# A minibinder on the helical face of a PIN domain

The surface we are looking at is mostly helical, a patch of leucines, valine and aromatic rings bordered by arginines. It belongs to a PIN domain-containing protein from Cytophagales, and our 63-residue minibinder lies across it. Every structure and binding outcome here is computed rather than measured.

Here is the target: MPSRRTIRVVLDANWFISACLSRKSRRTVYYHVLRNKRIRAYYSPELIDEFDGVMSRPKFAKYIAPAQVARFRVLALLFMTKVTPAAIPATSRDAKDDYLLGICKASNADFLITGDDDLLTLGTFEQTVILSMGQFLQTLSLLE

And here is the starting binder: MNYTAEELIEILKSLDPYDHDAVWAVAKQFTQKHGDDPAGTHAFIEVLESFDRKSGLIENFLL

Co-folded model of the target and the binder:
Amino acid sequence: MPSRRTIRVVLDANWFISACLSRKSRRTVYYHVLRNKRIRAYYSPELIDEFDGVMSRPKFAKYIAPAQVARFRVLALLFMTKVTPAAIPATSRDAKDDYLLGICKASNADFLITGDDDLLTLGTFEQTVILSMGQFLQTLSLLE
Amino acid sequence: MNYTAEELIEILKSLDPYDHDAVWAVAKQFTQKHGDDPAGTHAFIEVLESFDRKSGLIENFLL
């Protein structure tokens, strides 16, 4: 019998940016997260806006053609589930990452995958465990 | 321009799997118009994955 419980994840925008700039990151995101039937990845328009804002910078054209950025964007949107970020209770924390935590709350995410040291130091948000991609992949391998 | 999810899936099925530009153009329109339709998206992905197995639509893009 296949597992009945899907692993719910949120990736920060930097992983999608890295996927456009690095073949290794692109294949990691696609094969280990997006197409992985055990995993459901969630996003919001705010995440896409951050990705679009960064990738519009002219310096990235030397790493990947705009048409290929657009194809990766379509691929990611097809495989992920859109949510509206939940309101985060009033805190004194830096608000720039609140939409990520809002996605985690709205989706009941098990993991937030990020390289942001401030988020990694937080460690958890409600039931969501915050970890690096390397830590996530190691965790995923132990569950099999 | 105002195709339903079902119509876009039928258009996709009619495309040459090796015409990657046309396939990605239809996929772009689908995400823009029907990205919050889970059943439609699942059906759309099934066709894309079958195209990938035949033409390398996704695999070659990732390389």

We compare each variant with the template, the best design so far. Changes are always in the binder, and target residues are identified as such.

## I45E

We begin with I45E, which is predicted to weaken binding sharply. In helix 3, I45 rests against target L78 and F79. Glutamate keeps only the latter contact, and although binder E49 joins it there, a charge probably suits this greasy patch poorly.

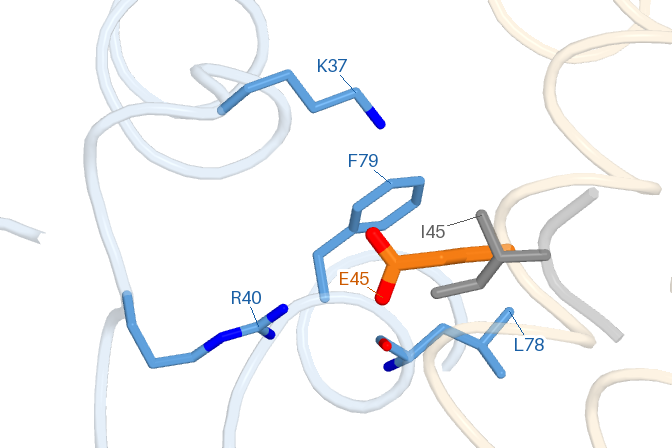
I45E, with the old side chain gray, the new one orange, and target K37, R40, L78 and F79 blue. The close-ups each come from a single predicted structure, whose polar contacts are dashed; some don't hold up in repeat predictions, and the text doesn't count them.

## A27L

A27L leaves predicted binding about the same, so we keep alanine. Leucine reaches from helix 2 onto target V74 and L78, which alanine only grazes. Binder F30 gains a contact while W24 and T31 each lose one, perhaps an even trade.

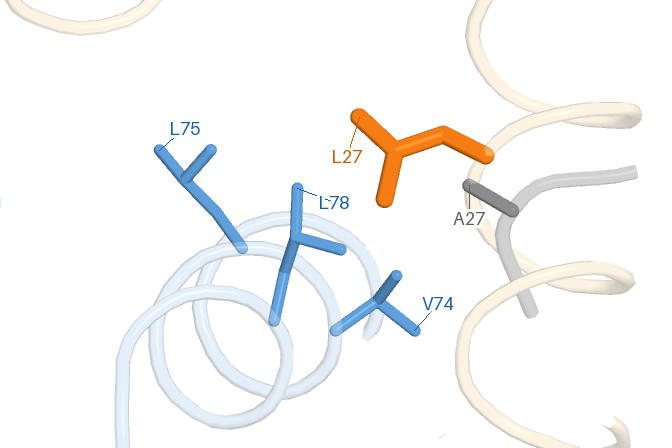
A27L beside target V74, L75 and L78.

## K28Y

K28Y is predicted to weaken binding. Lysine and tyrosine both lean on target V74 from helix 2, so the contacts don't tell us why.

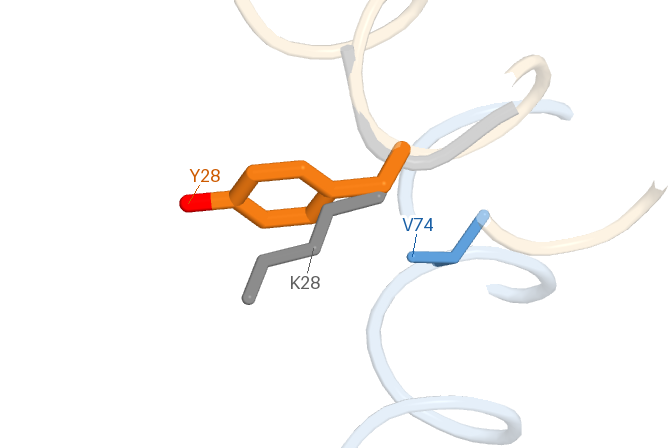
K28Y with target V74.

## L63N

With L63N, binding is predicted to strengthen, and we have a new template. The terminal leucine merely brushes target R23, R26 and R27, whereas asparagine hydrogen-bonds to R23. A polar end seems better matched to these arginines.

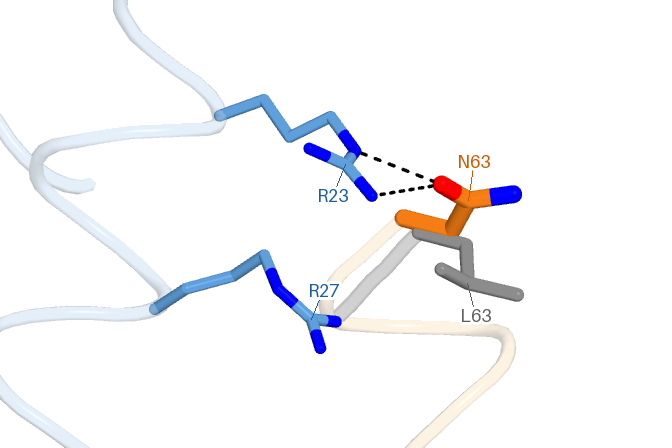
L63N near target R23 and R27.

## T31Y/I58K

Together, T31Y and I58K are predicted to weaken binding greatly. In the template, T31 meets target V74, L77 and L78, while I58, in helix 4, meets target Y30 and L75. The variant cannot be placed reliably; added bulk or buried charge could be responsible.

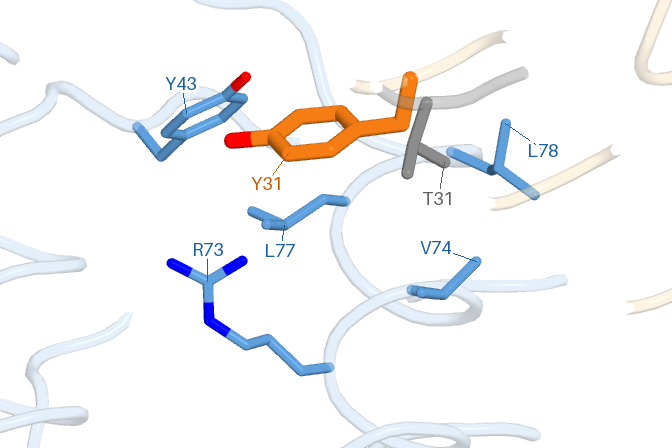
T31Y among target Y43, R73, V74, L77 and L78.

## K28Y/T41I

K28Y returns with T41I, and the pair is predicted to strengthen binding, so both carry forward. Position 28 stays on target V74, and position 41 on target L78. Binder F30 now reaches that leucine too, and D36 forms a salt bridge with target K82. Since K28Y alone was unfavorable, the more hydrophobic isoleucine may be helping, but we never see it separately.

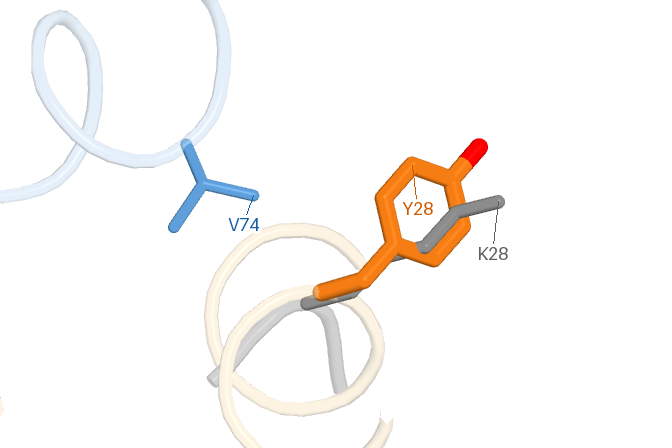
K28Y next to target V74.

## F44Y/E49K

Predicted binding weakens with F44Y/E49K, both in helix 3. Tyrosine largely gives up phenylalanine's contact with target L78. Where E49 was barely engaged, lysine lies against target F79 and R35, whose like charge probably repels it.

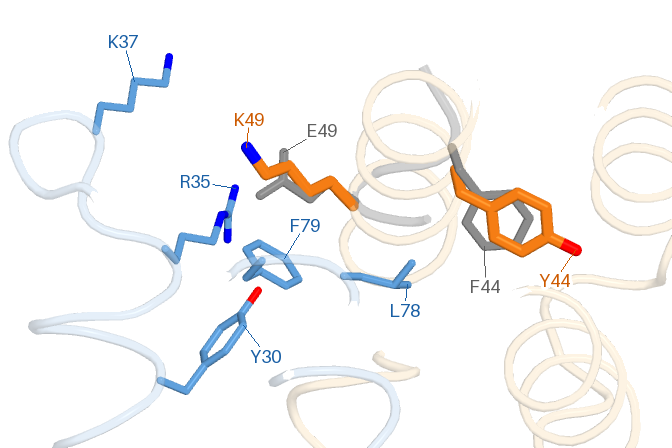
F44Y and E49K with target Y30, R35, K37, L78 and F79.

## A27Y/Y28F

For A27Y/Y28F, the prediction is much weaker binding. The template's A27 skims target V74, and Y28 rests on it. No dependable arrangement emerges for the variant, so crowding by a ring at position 27 is only a guess.

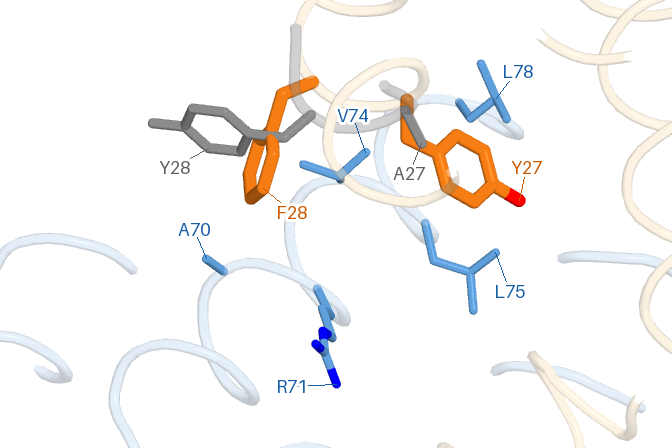
A27Y and Y28F near target A70, R71, V74, L75 and L78.

## W24Y/D36Q

W24Y/D36Q is predicted to weaken binding substantially. The smaller ring still meets target R71, V74 and L75, but glutamine in the loop loses the salt bridge to target K82. Binder T31, I41 and F61 also shed contacts, suggesting a generally looser fit.

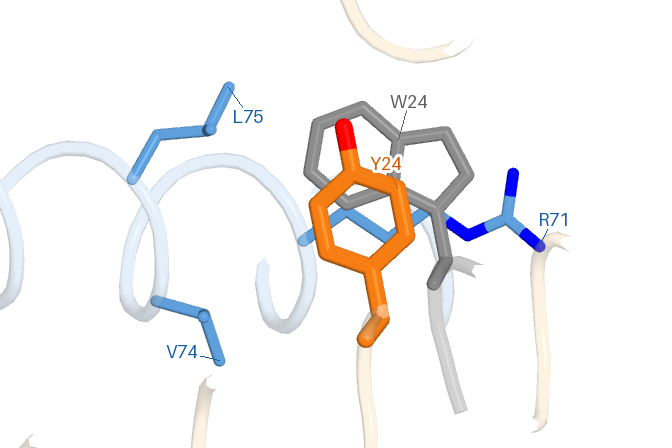
W24Y against target R71, V74 and L75.

## I58M/L62W

Combine I58M with L62W, and binding is predicted to weaken severely. In the template, I58 touches target Y30 and L75, and L62 nestles against target R26, Y30 and Y31. The replacements may not fit that space, though we have no trustworthy structure to check.

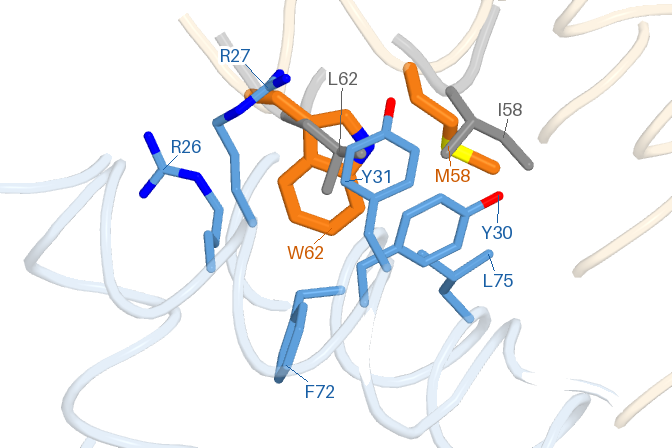
I58M and L62W with target R26, R27, Y30, Y31, F72 and L75.

## D36Q/L62V

D36Q/L62V makes little difference to predicted binding, and the template stands. Valine keeps leucine's partners and adds target R27. The salt bridges to target K82 and R27 go, while new backbone hydrogen bonds to target R23 and R26 may compensate. Seeing D36Q tolerated here casts suspicion on W24Y in the earlier pair.

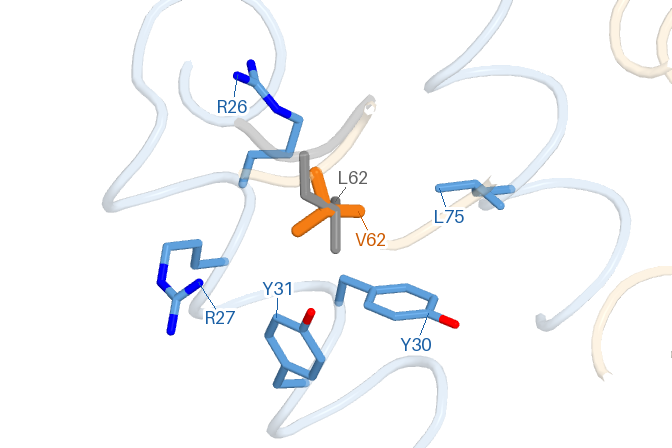
L62V among target R26, R27, Y30, Y31 and L75.

## I45M/L48K

Next, I45M/L48K is predicted to weaken binding. Methionine preserves the contacts with target L78 and F79. Lysine moves onto target L78, which L48 hardly reached, and binder F30 loses its contact there. Charge beside that leucine may be the cost.

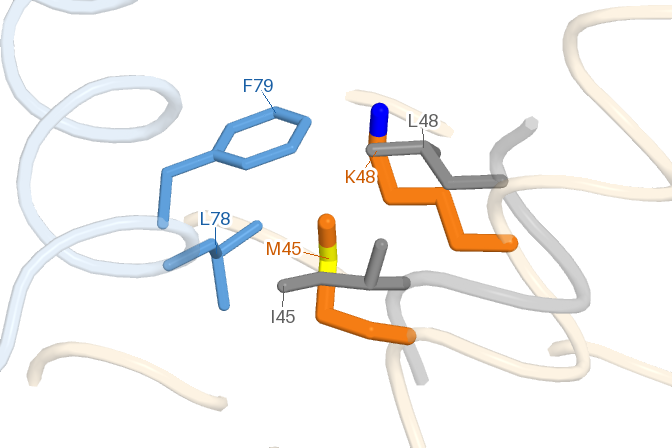
I45M and L48K beside target L78 and F79.

## F61D

F61D brings a large predicted weakening of binding. From helix 4, phenylalanine touches target R26, Q68, R71, F72 and L75. A small, charged aspartate presumably cannot fill that site, and the binder's placement becomes uncertain.

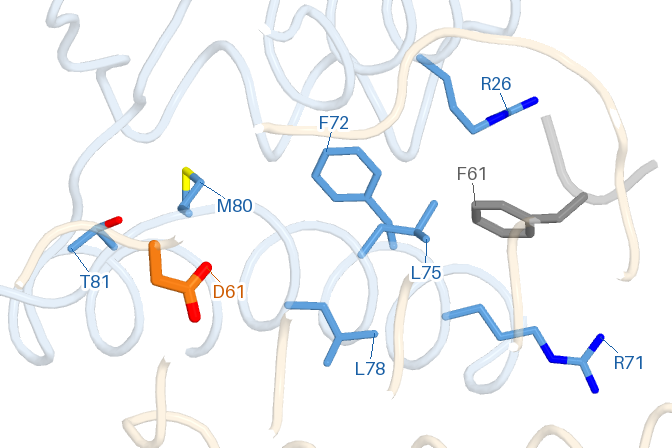
F61D laid onto the earlier design's pose, with target R26, R71, F72 and L75.

## W24Y/I58S

Binding is predicted to be far weaker with W24Y/I58S. W24 and I58 both meet target L75, from different helices. Shrinking both plausibly strips away hydrophobic cover, but the modelled complex is too uncertain to show it.

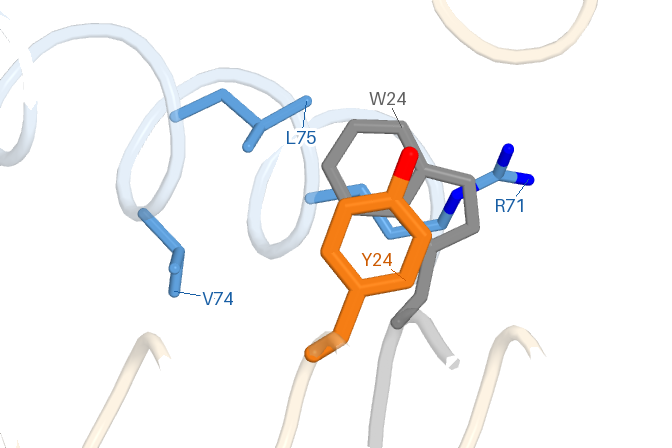
W24Y with target R71, V74 and L75.

## G35N/E49D

G35N/E49D is predicted to strengthen binding and becomes the template. Neither original residue does much at the interface. Now N35, in the loop, touches target L77 and hydrogen-bonds to target K82, which loses its salt bridge with binder D36. Meanwhile, D49 forms a salt bridge with target R35. Either change, or both, could supply the gain.

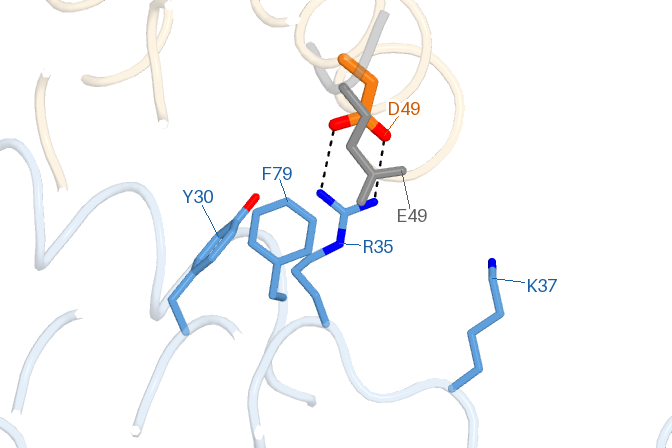
E49D near target Y30, R35, K37 and F79.

## F44Y

On its own, F44Y is predicted to weaken binding greatly. The ring again nearly loses target L78, and binder N35 slips off target L77. Apparently this nonpolar spot has little tolerance for a hydroxyl.

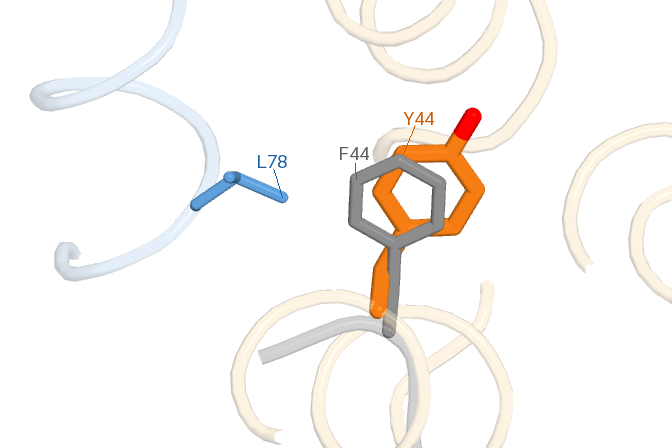
F44Y beside target L78.

## D21N/L62P

With D21N/L62P, predicted binding weakens steeply. The salt bridge from D21 to target R71 becomes a hydrogen bond. The binder also shifts, taking position 62 from target R26, Y30 and Y31 over to R71, and losing contacts from Y28, F30 and N35 despite gains at D49 and D52. Proline may be distorting helix 4.

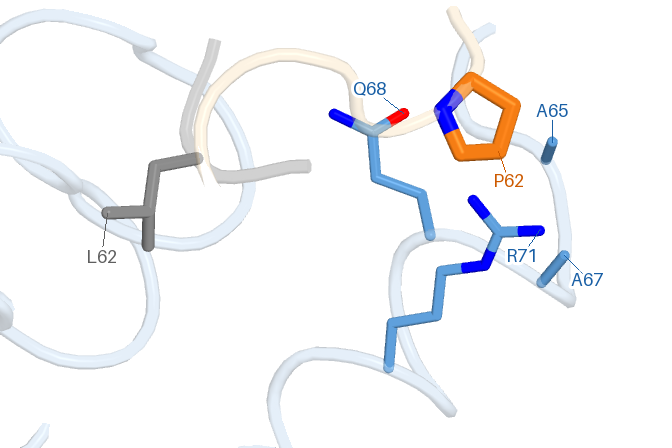
L62P, with the old binder laid onto the new pose, near target A65, A67, Q68 and R71.

## L48K

L48K alone is predicted to weaken binding. Lysine reaches target L78 and F79, more than leucine did, but binder F30 and N35 lose contact with target L78 and L77, respectively. It seems to disturb the surrounding packing.

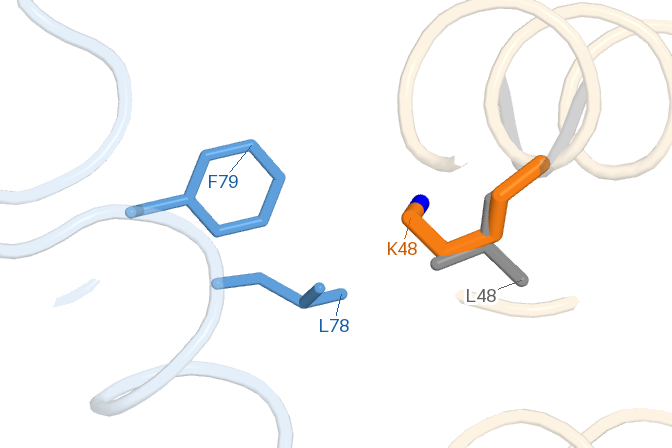
L48K with target L78 and F79.

## Y28D/F61Y

Y28D/F61Y leaves predicted binding essentially unchanged, so neither is kept. Aspartate holds target V74 but loses target A70. Tyrosine retains phenylalanine's partners and adds hydrogen bonds to the backbone of target Q68 and F72, while binder I58 leaves target L75. Gains and losses may cancel.

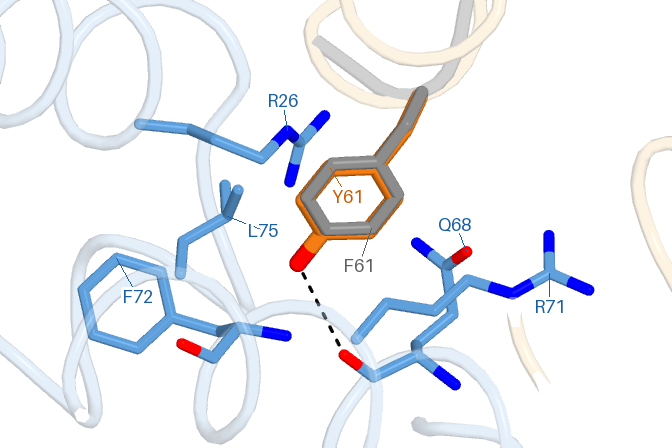
F61Y among target R26, Q68, R71, F72 and L75.

## K28Y/G35N/T41I/E49D/L63N

The best design overall carries these five changes. Its interface is modelled with confidence, and it is predicted to bind far more strongly than the start.

Here is its sequence: MNYTAEELIEILKSLDPYDHDAVWAVAYQFTQKHNDDPAGIHAFIEVLDSFDRKSGLIENFLN

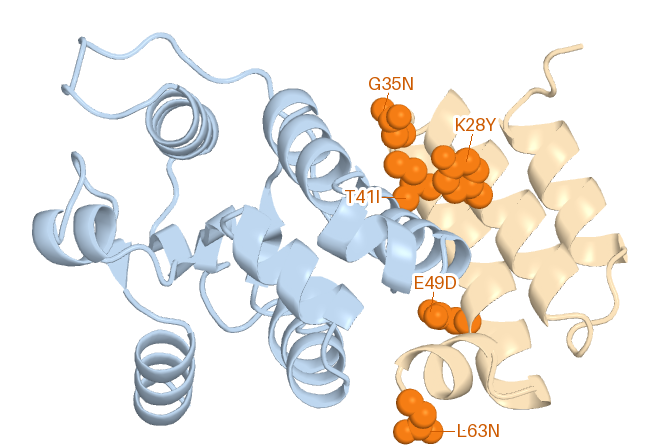
The final complex, with the target pale blue, the binder pale orange, and side chains that differ from the start as orange spheres.

So what does this target want? The predictions favor a closely fitted hydrophobic center: binder W24, I58 and F61 around target L75, and binder F30, T31, I41, F44 and I45 around target L78. Position 61 appears to need an aromatic ring, and position 62 a modest aliphatic side chain such as leucine or valine.

At the rim, they favor polar partners for the target's positive charges: binder D21, N35, D49 and N63 facing target R71, K82, R35 and R23, respectively.

They argue against acids at binder positions 45 and 61, lysine at 48 and tyrosine at 44. From paired changes only, they also discourage shrinking W24, replacing I58, or putting tyrosine at 27 or 31, lysine at 49, or tryptophan or proline at 62.